# Substitutions in a nanobody against an Acidobacteriota DUF2203 protein

The target, a DUF2203 domain-containing protein from Acidobacteriota, had this sequence: MKTFTVSEANAALIEIEPDLVKLQRHHELLTAHRAEAEAASASSKFGGGMAAGTVYVTALCELRDIASAIADRGIEIKDIGRGLIDFPSLRNGRIVYLCWQLGEPLEIEFWHEQDGGFAGRKPL

The binder, a nanobody (VHH), started from this sequence: EVQLVESGGGLVQTGDSLRLSCAASGSTSNIRVMAWFRQAPGKQRELVARVFSDGIINYADFAKVRFTISRDTAKQTVYLQMSSLRPEDTAVYYCAVVDSGNAYWGQGTQVTVSS

A model of the two together, with the target as the first chain:
Amino acid sequence: MKTFTVSEANAALIEIEPDLVKLQRHHELLTAHRAEAEAASASSKFGGGMAAGTVYVTALCELRDIASAIADRGIEIKDIGRGLIDFPSLRNGRIVYLCWQLGEPLEIEFWHEQDGGFAGRKPL
Amino acid sequence: EVQLVESGGGLVQTGDSLRLSCAASGSTSNIRVMAWFRQAPGKQRELVARVFSDGIINYADFAKVRFTISRDTAKQTVYLQMSSLRPEDTAVYYCAVVDSGNAYWGQGTQVTVSS
Repeated sequence: MKTFTVSEANAALIEIEPDLVKLQRHHELLTAHRAEAEAASASSKFGGGMAAGTVYVTALCELRDIASAIADRGIEIKDIGRGLIDFPSLRNGRIVYLCWQLGEPLEIEFWHEQDGGFAGRKPL
Repeated sequence: EVQLVESGGGLVQTGDSLRLSCAASGSTSNIRVMAWFRQAPGKQRELVARVFSDGIINYADFAKVRFTISRDTAKQTVYLQMSSLRPEDTAVYYCAVVDSGNAYWGQGTQVTVSS
């Protein structure tokens, strides 16, 4: 399991934050497109269908590729829509998580225990 | 290890321009990102602009129109050209570099914009 120091997590944040913004945008698009598809189904065959089918497929592929690249770095994506991520880290010989989400400064400020999650996060 | 030295800060008036520089030295063989951050009194440090090793540039929204980041690869130096400065741009400006998976920070240079 890859673990991150605070410096390594900060370095990763500075590099990947634009990718998290893209993930969030794709997630919003895919969520909106699914709602459109459900509405089209409900209104029967009249005027139904997805006006942006190629855009939908492109977004799905890009979301998968970005999420996979982030996971391959050892970073855990906890919520795509919020841009919430965890970095495994060592604290006093045990695994904890450095916690960050979109909208926060590009510096790690919080950590939590393995079972703590976002709600249980503590200041560094 | 990477060492960073910022310069170019100072006291200027609203509407003035200022150019910041940051020279990177030491073990600089794998710089992935060079960036400018700023920290105003009582606020958290925030990104101003960054340039990736492949040349992609990102700006914070407040900086998109008025600021230009550039890089001299031969000198391992990053610049921030700031135009049409406003009092809200008053902050300590920090250079940051991502090299070999670590973040390095300069000491900061003060920019003060008077009314």

The site combined a helical face, running from target Ser7 to Pro18, with a loop bearing Pro105, Leu106, Glu107 and Glu109. Along the helical face, the nonpolar Ala11, Ile14 and Pro18 lay beside the acidic Glu15 and Glu17. The nanobody's three complementarity-determining regions (CDRs) met this face, while its framework reached the loop. Residues are numbered sequentially along each chain, not by an antibody scheme.

All structures and binding changes described here were computed, and none was observed in an experiment. Each design was made from the current lead, initially the starting nanobody, and compared with it.

## 1. R50S

Binder Arg50, in CDR2, formed a salt bridge with target Glu17, hydrogen-bonded to the backbone of Ile14 and packed against Pro18. R50S replaced it with a short, neutral side chain.

The design ranked far lower and was set aside. The nanobody adopted a different pose, in which Ser50 only grazed target Leu60. Serine has neither the reach nor the charge of arginine, and the loss of those contacts probably left the original pose poorly anchored.

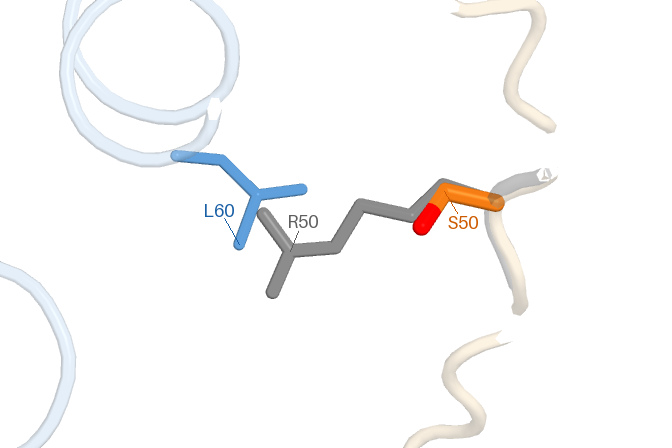
R50S near target Leu60, with the old binder overlaid on the new pose, the old side chain in gray, the new one in orange and target residues in blue. These views use one predicted model apiece and draw its polar contacts as dashes; the discussion ignores those that don't recur across predictions.

## 2. F52Y + N102K

Binder Phe52, in CDR2, packed against target Glu15, and Asn102, in CDR3, hydrogen-bonded to Ser7. F52Y added a hydroxyl to the ring, while N102K introduced a long, positively charged side chain.

Predicted affinity was higher, and this design became the current lead. Tyr52 kept the packing and added a hydrogen bond to the Glu15 backbone. Lys102 gave up the bond to Ser7 and barely reached that residue or Ala11. Elsewhere, binder Val33 lost its packing on Ile14, Leu47 on Leu106 and Val98 on Glu15. The new hydrogen bond was a plausible source of the gain, although lysine might also have suited the acidic surface, and the two effects were not separated.

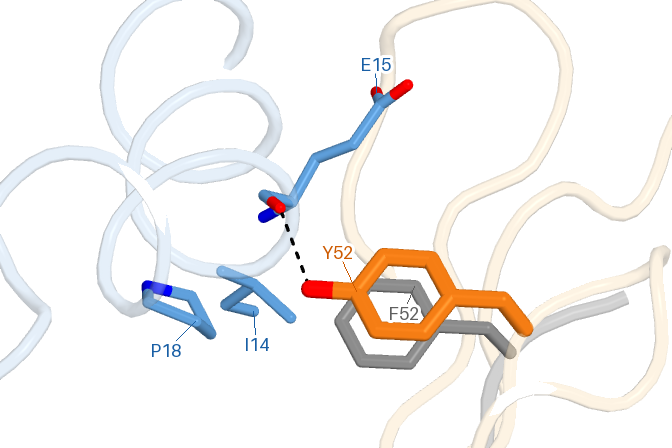
F52Y beside target Ile14, Glu15 and Pro18.

## 3. Y52P

Binder Tyr52 now lay against target Glu15 and bonded to its backbone. Y52P exchanged the aromatic side chain for proline's small, rigid ring.

This substitution was predicted to impair binding severely. Pro52 made no stable contact with the target, and nearby Arg50 lost its salt bridge to Glu17, though Val98 regained contact with Glu15. Proline probably removed a useful packing surface, and its constrained backbone may also have distorted CDR2.

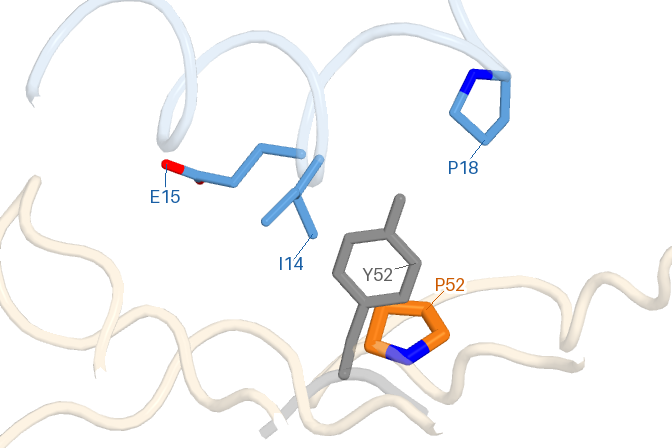
Y52P with target Ile14, Glu15 and Pro18.

## 4. R50M + V98M

Methionine replaced both binder Arg50, which engaged target Ile14, Glu17 and Pro18, and Val98, a CDR3 residue packed against Ala11 and Ile14.

The pair ranked far below the current lead, and no reliable pose emerged. Methionine could not supply arginine's salt bridge, and it was longer and more flexible than valine. Either change could have been responsible.

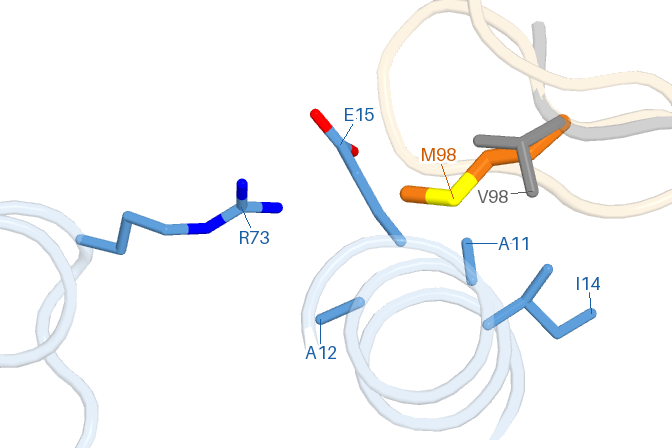
V98M, overlaid on the lead's pose, near target Ala11, Ile14 and Glu15.

## 5. A103T

Binder Ala103, in CDR3, rested against target Ala11. A103T enlarged it with a methyl group and a hydroxyl.

Predicted affinity was much lower. Thr103 no longer packed on Ala11 and only brushed Leu106 and Glu107 in the target loop. In the framework, binder Phe37 lost its packing on Leu106, as did Gln44 on Pro105. A hydroxyl may have been unwelcome at this largely nonpolar contact, since burying one without a hydrogen-bond partner is costly.

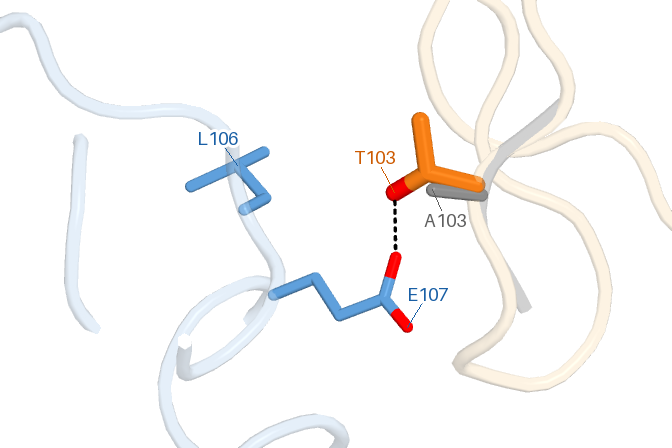
A103T near target Leu106 and Glu107, with the old binder overlaid on the new pose.

## 6. G101M + A103W

Binder Gly101, in CDR3, lay at the fringe of target Ser7, Glu8 and Ala11, while Ala103 packed on Ala11. Both received much larger hydrophobic side chains.

The design ranked far lower, and its placement on the target was uncertain. Tryptophan may have been too bulky for the space beside the helix, or CDR3 may have needed the backbone freedom of glycine. The result could not distinguish these explanations.

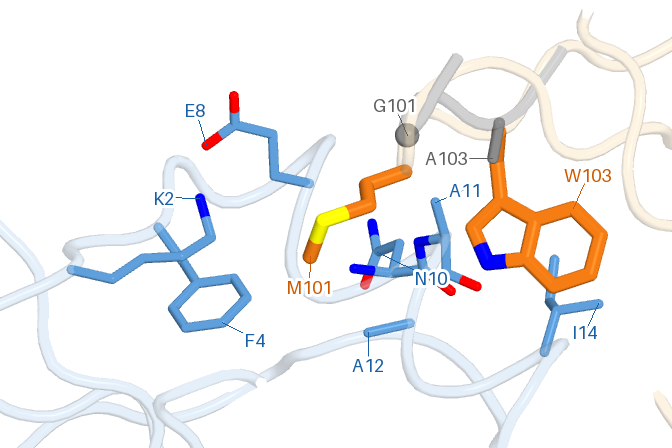
G101M + A103W, overlaid on the lead's pose, with target residues including Glu8, Asn10, Ala11 and Ile14.

## 7. V98A

The branched side chain of binder Val98 packed against target Ala11 and Ile14. V98A trimmed it to a single methyl group.

The substitution was predicted to impair binding greatly, and the complex could not be modelled with confidence. Alanine was probably too small to fill the space against this nonpolar patch.

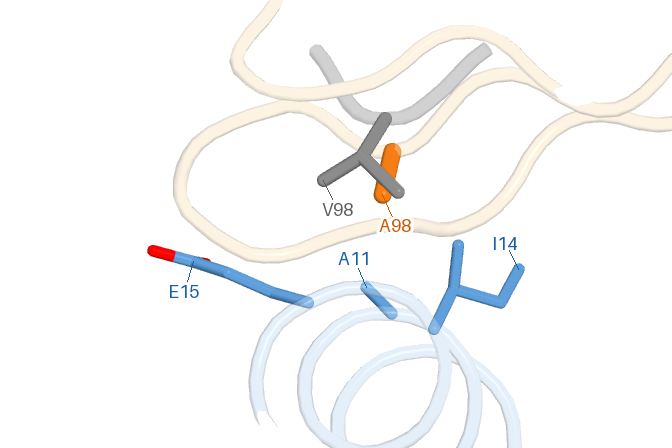
V98A facing target Ala11, Ile14 and Glu15.

## 8. V98L

V98L lengthened the same binder side chain, keeping a hydrocarbon opposite target Ala11 and Ile14.

Predicted affinity fell steeply, with no dependable pose. Hydrophobicity alone therefore seemed insufficient. Valine branches at the β-carbon, next to the backbone, whereas leucine branches one carbon farther out, which may have put its bulk in the wrong place.

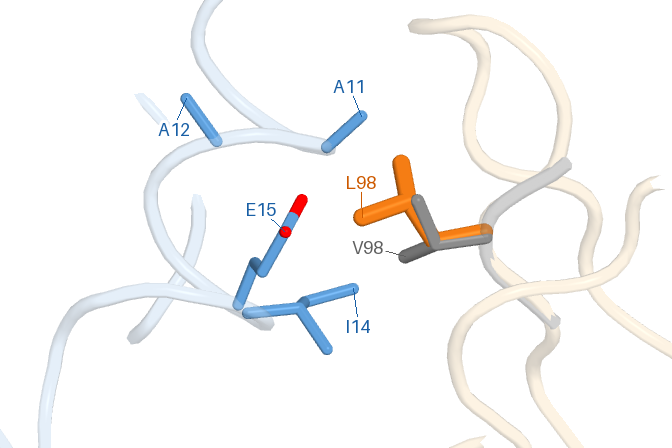
V98L, overlaid on the lead's pose, beside target Ala11, Ala12, Ile14 and Glu15.

## 9. R50W + Y52F

R50W placed an indole ring where binder Arg50 had engaged target Ile14, Glu17 and Pro18. Y52F removed the hydroxyl from Tyr52, which had packed on Glu15 and bonded to its backbone.

This design ranked far lower and yielded no trustworthy pose. Phenylalanine had been compatible with the site in the starting nanobody, so suspicion fell mainly on Trp50, which could not pair with the charge of Glu17. The missing hydroxyl may have added to the cost.

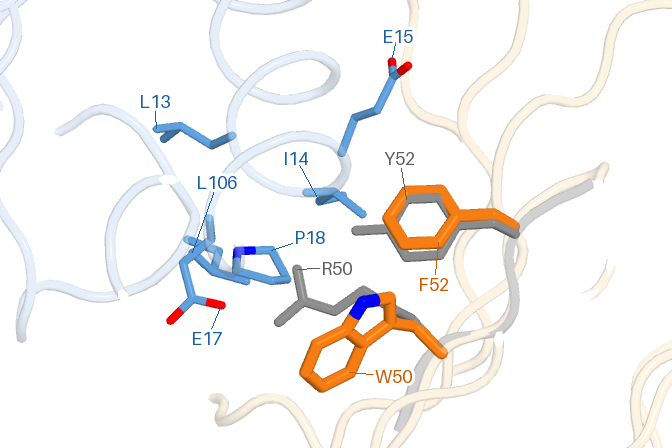
R50W + Y52F, overlaid on the lead's pose, near target Ile14, Glu15, Glu17 and Pro18.

## 10. A103L

Binder Ala103 packed only against target Ala11. A103L gave it a longer aliphatic side chain.

The substitution was predicted to improve binding, and the design became the current lead, carrying F52Y + N102K + A103L. Leu103 packed against Asn10 and Ile14 as well as Ala11. Binder Leu47 recovered its contact with Leu106, although Gln44 lost its packing on Pro105. Leucine apparently covered helical surface that alanine had left unused, without introducing a polar group.

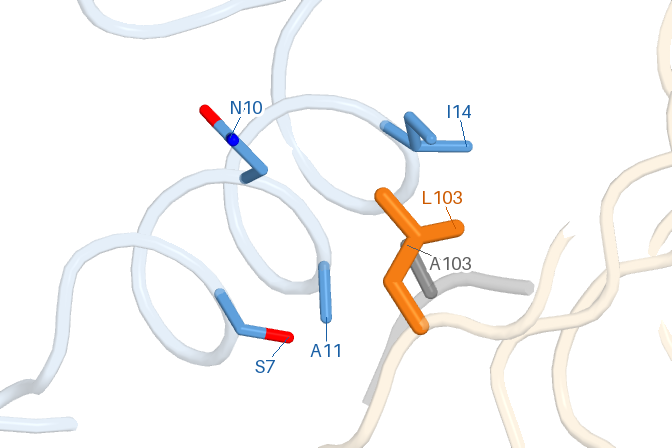
A103L with target Ser7, Asn10, Ala11 and Ile14.

## 11. N58L

Binder Asn58, in CDR2, made only glancing contact with target Pro18. N58L replaced its amide with a nonpolar group of similar size.

The design ranked lower and was not retained. Leu58 did pack on Pro18, and so did Tyr52. However, Arg50 lost its own packing there and its hydrogen bond to the Ile14 backbone, while Tyr52 lost its bond to the Glu15 backbone. The new hydrophobic contact seemed to have displaced more valuable interactions.

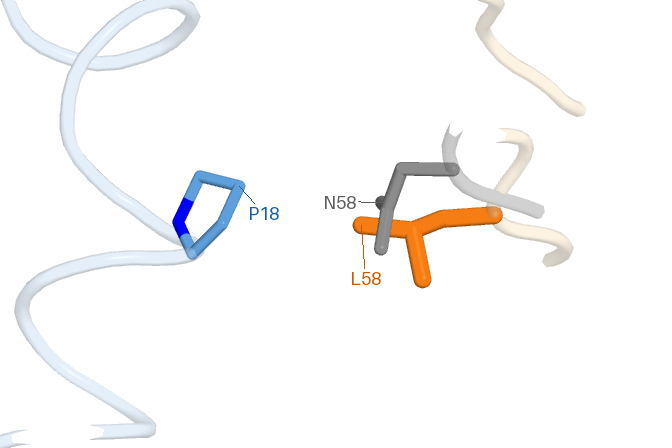
N58L next to target Pro18.

## 12. V98H

In the current lead, binder Val98 packed against target Ala11, Ile14 and Glu15. V98H introduced a flat, polar imidazole ring.

Predicted affinity was far lower, and no convincing pose was found. Despite the nearby glutamate, histidine probably matched neither the shape nor the nonpolar character of the space that valine had occupied.

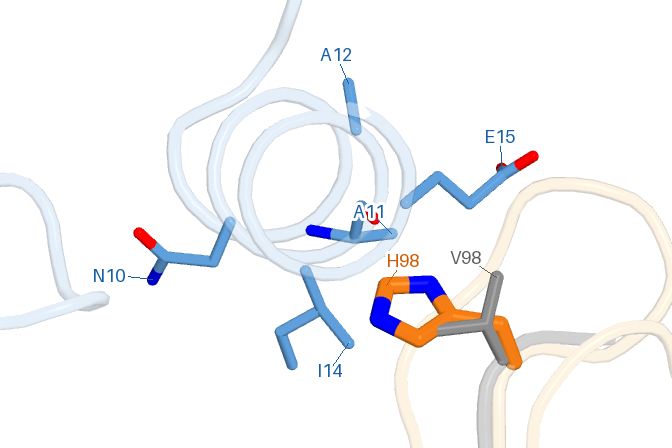
V98H, overlaid on the lead's pose, near target Ala11, Ile14 and Glu15.

## 13. R50M

R50M was now made alone, at the binder residue that bonded to the backbone of target Ile14, paired with Glu17 and packed on Pro18.

It ranked far below the current lead, without a well-defined pose. This substitution could thus have sufficed to explain the result of design 4. Methionine preserved much of arginine's length, which suggested that the charged, hydrogen-bonding guanidinium group was the important feature.

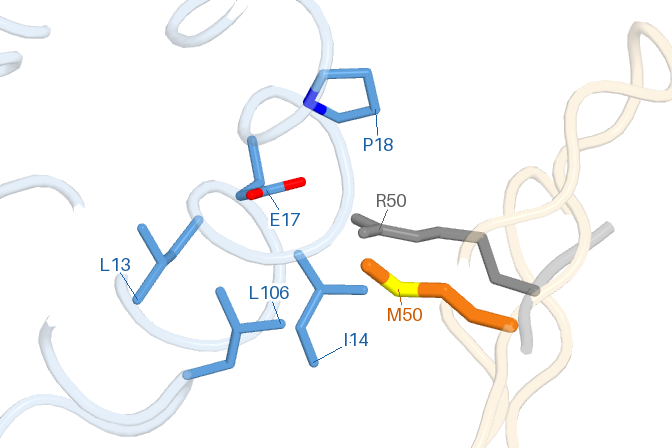
R50M with target residues including Ile14, Glu17 and Pro18.

## 14. L103V

Binder Leu103 packed against target Asn10, Ala11 and Ile14. L103V shortened it and moved its branch closer to the backbone.

Predicted affinity was essentially unchanged, so the current lead kept leucine. Val103 reached the same target residues. Valine closely resembles threonine in shape, which supported the inference that polarity, rather than branching, had been the difficulty in design 5, although the two were tested in different leads.

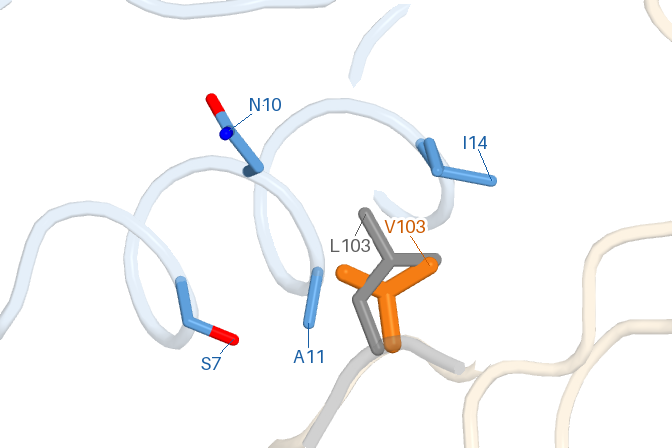
L103V beside target Ser7, Asn10, Ala11 and Ile14.

## 15. Y52W + K102N

In the current lead, binder Tyr52 packed on target Glu15 and hydrogen-bonded to the backbones of both Ile14 and Glu15, while Lys102 scarcely touched Ala11. Y52W enlarged the ring, and K102N restored the original asparagine.

The design ranked about level, and neither substitution was carried forward. Trp52 kept the packing and backbone bond at Glu15, lost the bond to Ile14 and gained packing on Pro18. Asn102 merely skimmed Glu8 and Ala11. Tryptophan's ring NH could plausibly stand in for the tyrosine hydroxyl, and position 102 seemed to contribute little, though opposing effects might have cancelled.

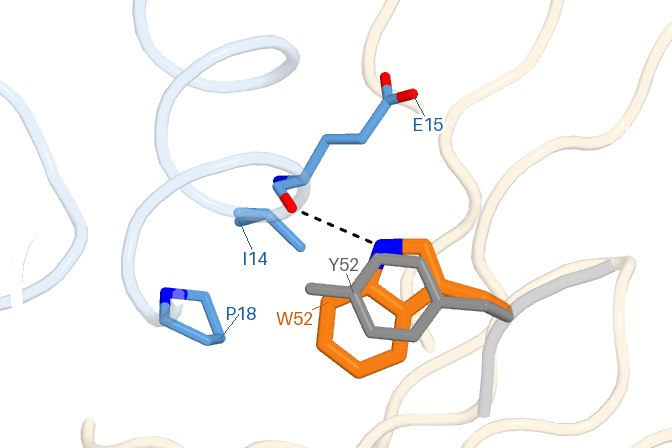
Y52W facing target Ile14, Glu15 and Pro18.

## 16. R32H + G101Y

Binder Arg32, in CDR1, packed against target Glu15 and formed a salt bridge with it, while also lying near the like charge of target Arg73. Gly101 barely met Glu8 and Ala11. They became histidine and tyrosine, respectively.

Together the substitutions were predicted to impair binding. His32 still packed on Glu15, but a hydrogen bond replaced the salt bridge, and Tyr101 only grazed Glu8. Losing the charge pair may have outweighed any relief from repulsion by Arg73, though replacing the glycine could also have carried a cost.

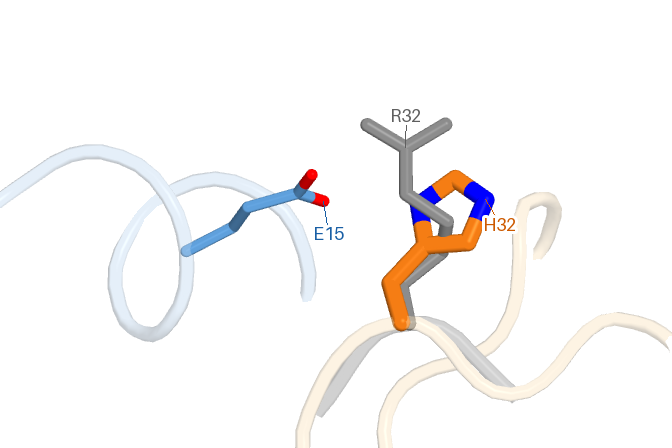
R32H next to target Glu15.

## 17. R50T + Y52L

Binder Arg50 and Tyr52 together engaged target Ile14, Glu15, Glu17 and Pro18. R50T shortened and neutralized the former, and Y52L made the latter aliphatic.

The design ranked much lower, and its pose remained unresolved. Threonine could not form the salt bridge, and leucine's side chain could not hydrogen-bond to the target backbone. Earlier results suggested that losing Arg50 might have been enough, so the effect of Leu52 remained unknown.

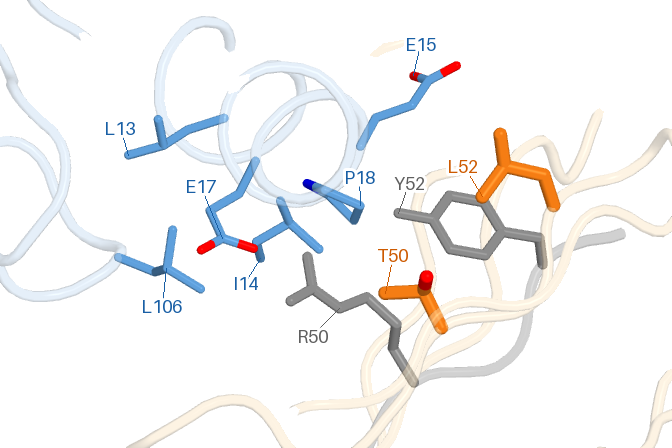
R50T + Y52L with target residues including Ile14, Glu15, Glu17 and Pro18.

## 18. R32Y + G101E

R32Y put a neutral aromatic ring in place of binder Arg32, the salt-bridge partner of target Glu15. G101E added an acidic side chain where Gly101 had lightly touched Glu8 and Ala11.

Predicted affinity dropped sharply, and no credible pose was obtained. The pair removed a positive charge near one target glutamate and added a negative charge near another. An electrostatic mismatch was a reasonable explanation, but neither substitution was tested alone.

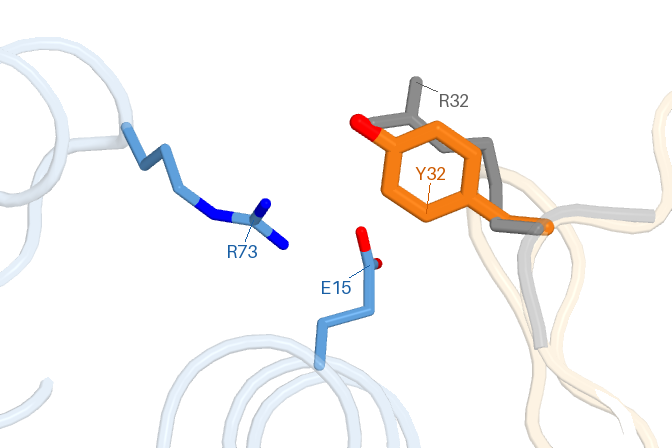
R32Y, overlaid on the lead's pose, near target Glu15 and Arg73.

## 19. V98I

V98I added one carbon to binder Val98, which packed against target Ala11, Ile14 and Glu15, while preserving its β-branch.

The design ranked about the same, and the current lead stayed in place. Ile98 packed on Ala11 and Ile14 but not Glu15, and framework Arg45 lost its salt bridge to target Glu107. The contrast with leucine, an isomer of isoleucine, suggested that the location of the branch mattered more than the added volume.

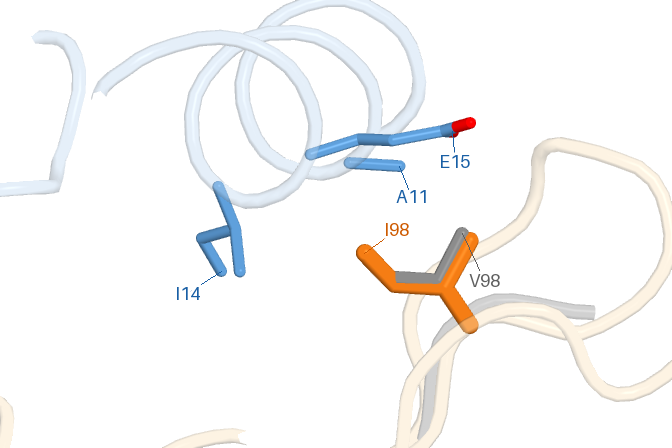
V98I beside target Ala11, Ile14 and Glu15.

## The final design and the preferences of the site

Design 10, carrying F52Y + N102K + A103L, was the best overall. It ranked far higher than the starting nanobody, and its interface was predicted with confidence.

Its sequence was: EVQLVESGGGLVQTGDSLRLSCAASGSTSNIRVMAWFRQAPGKQRELVARVYSDGIINYADFAKVRFTISRDTAKQTVYLQMSSLRPEDTAVYYCAVVDSGKLYWGQGTQVTVSS

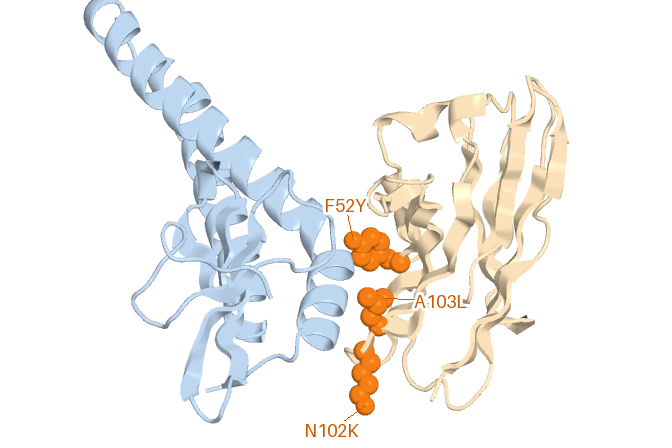
The final complex, with the target in pale blue, the binder in pale orange and the side chains that differ from the start as orange spheres.

The predictions favored a close nonpolar fit over target Ala11 and Ile14. Binder position 98 needed a β-branched hydrocarbon, valine or isoleucine, and fared badly with alanine, leucine or histidine. Position 103 did best with leucine or valine and poorly with polar threonine.

Beside this patch, they favored positive charges and hydrogen-bond donors. Binder Arg50, paired with target Glu17, was lost only at great predicted cost. Position 52 suited an aromatic donor to the target backbone, tyrosine or probably tryptophan, and did not tolerate proline. Arg32, opposite Glu15, and Gly101 appeared worth keeping, although they were changed only in combinations, while position 102 seemed permissive. The framework contacts of Gln44, Arg45 and Leu47 with the target loop completed the interface but were never probed by substitution.

The predictions argued against removing the charge pairs, adding acid near the target's glutamates, or gaining peripheral packing, as at binder position 58, at the expense of hydrogen bonds to the target backbone.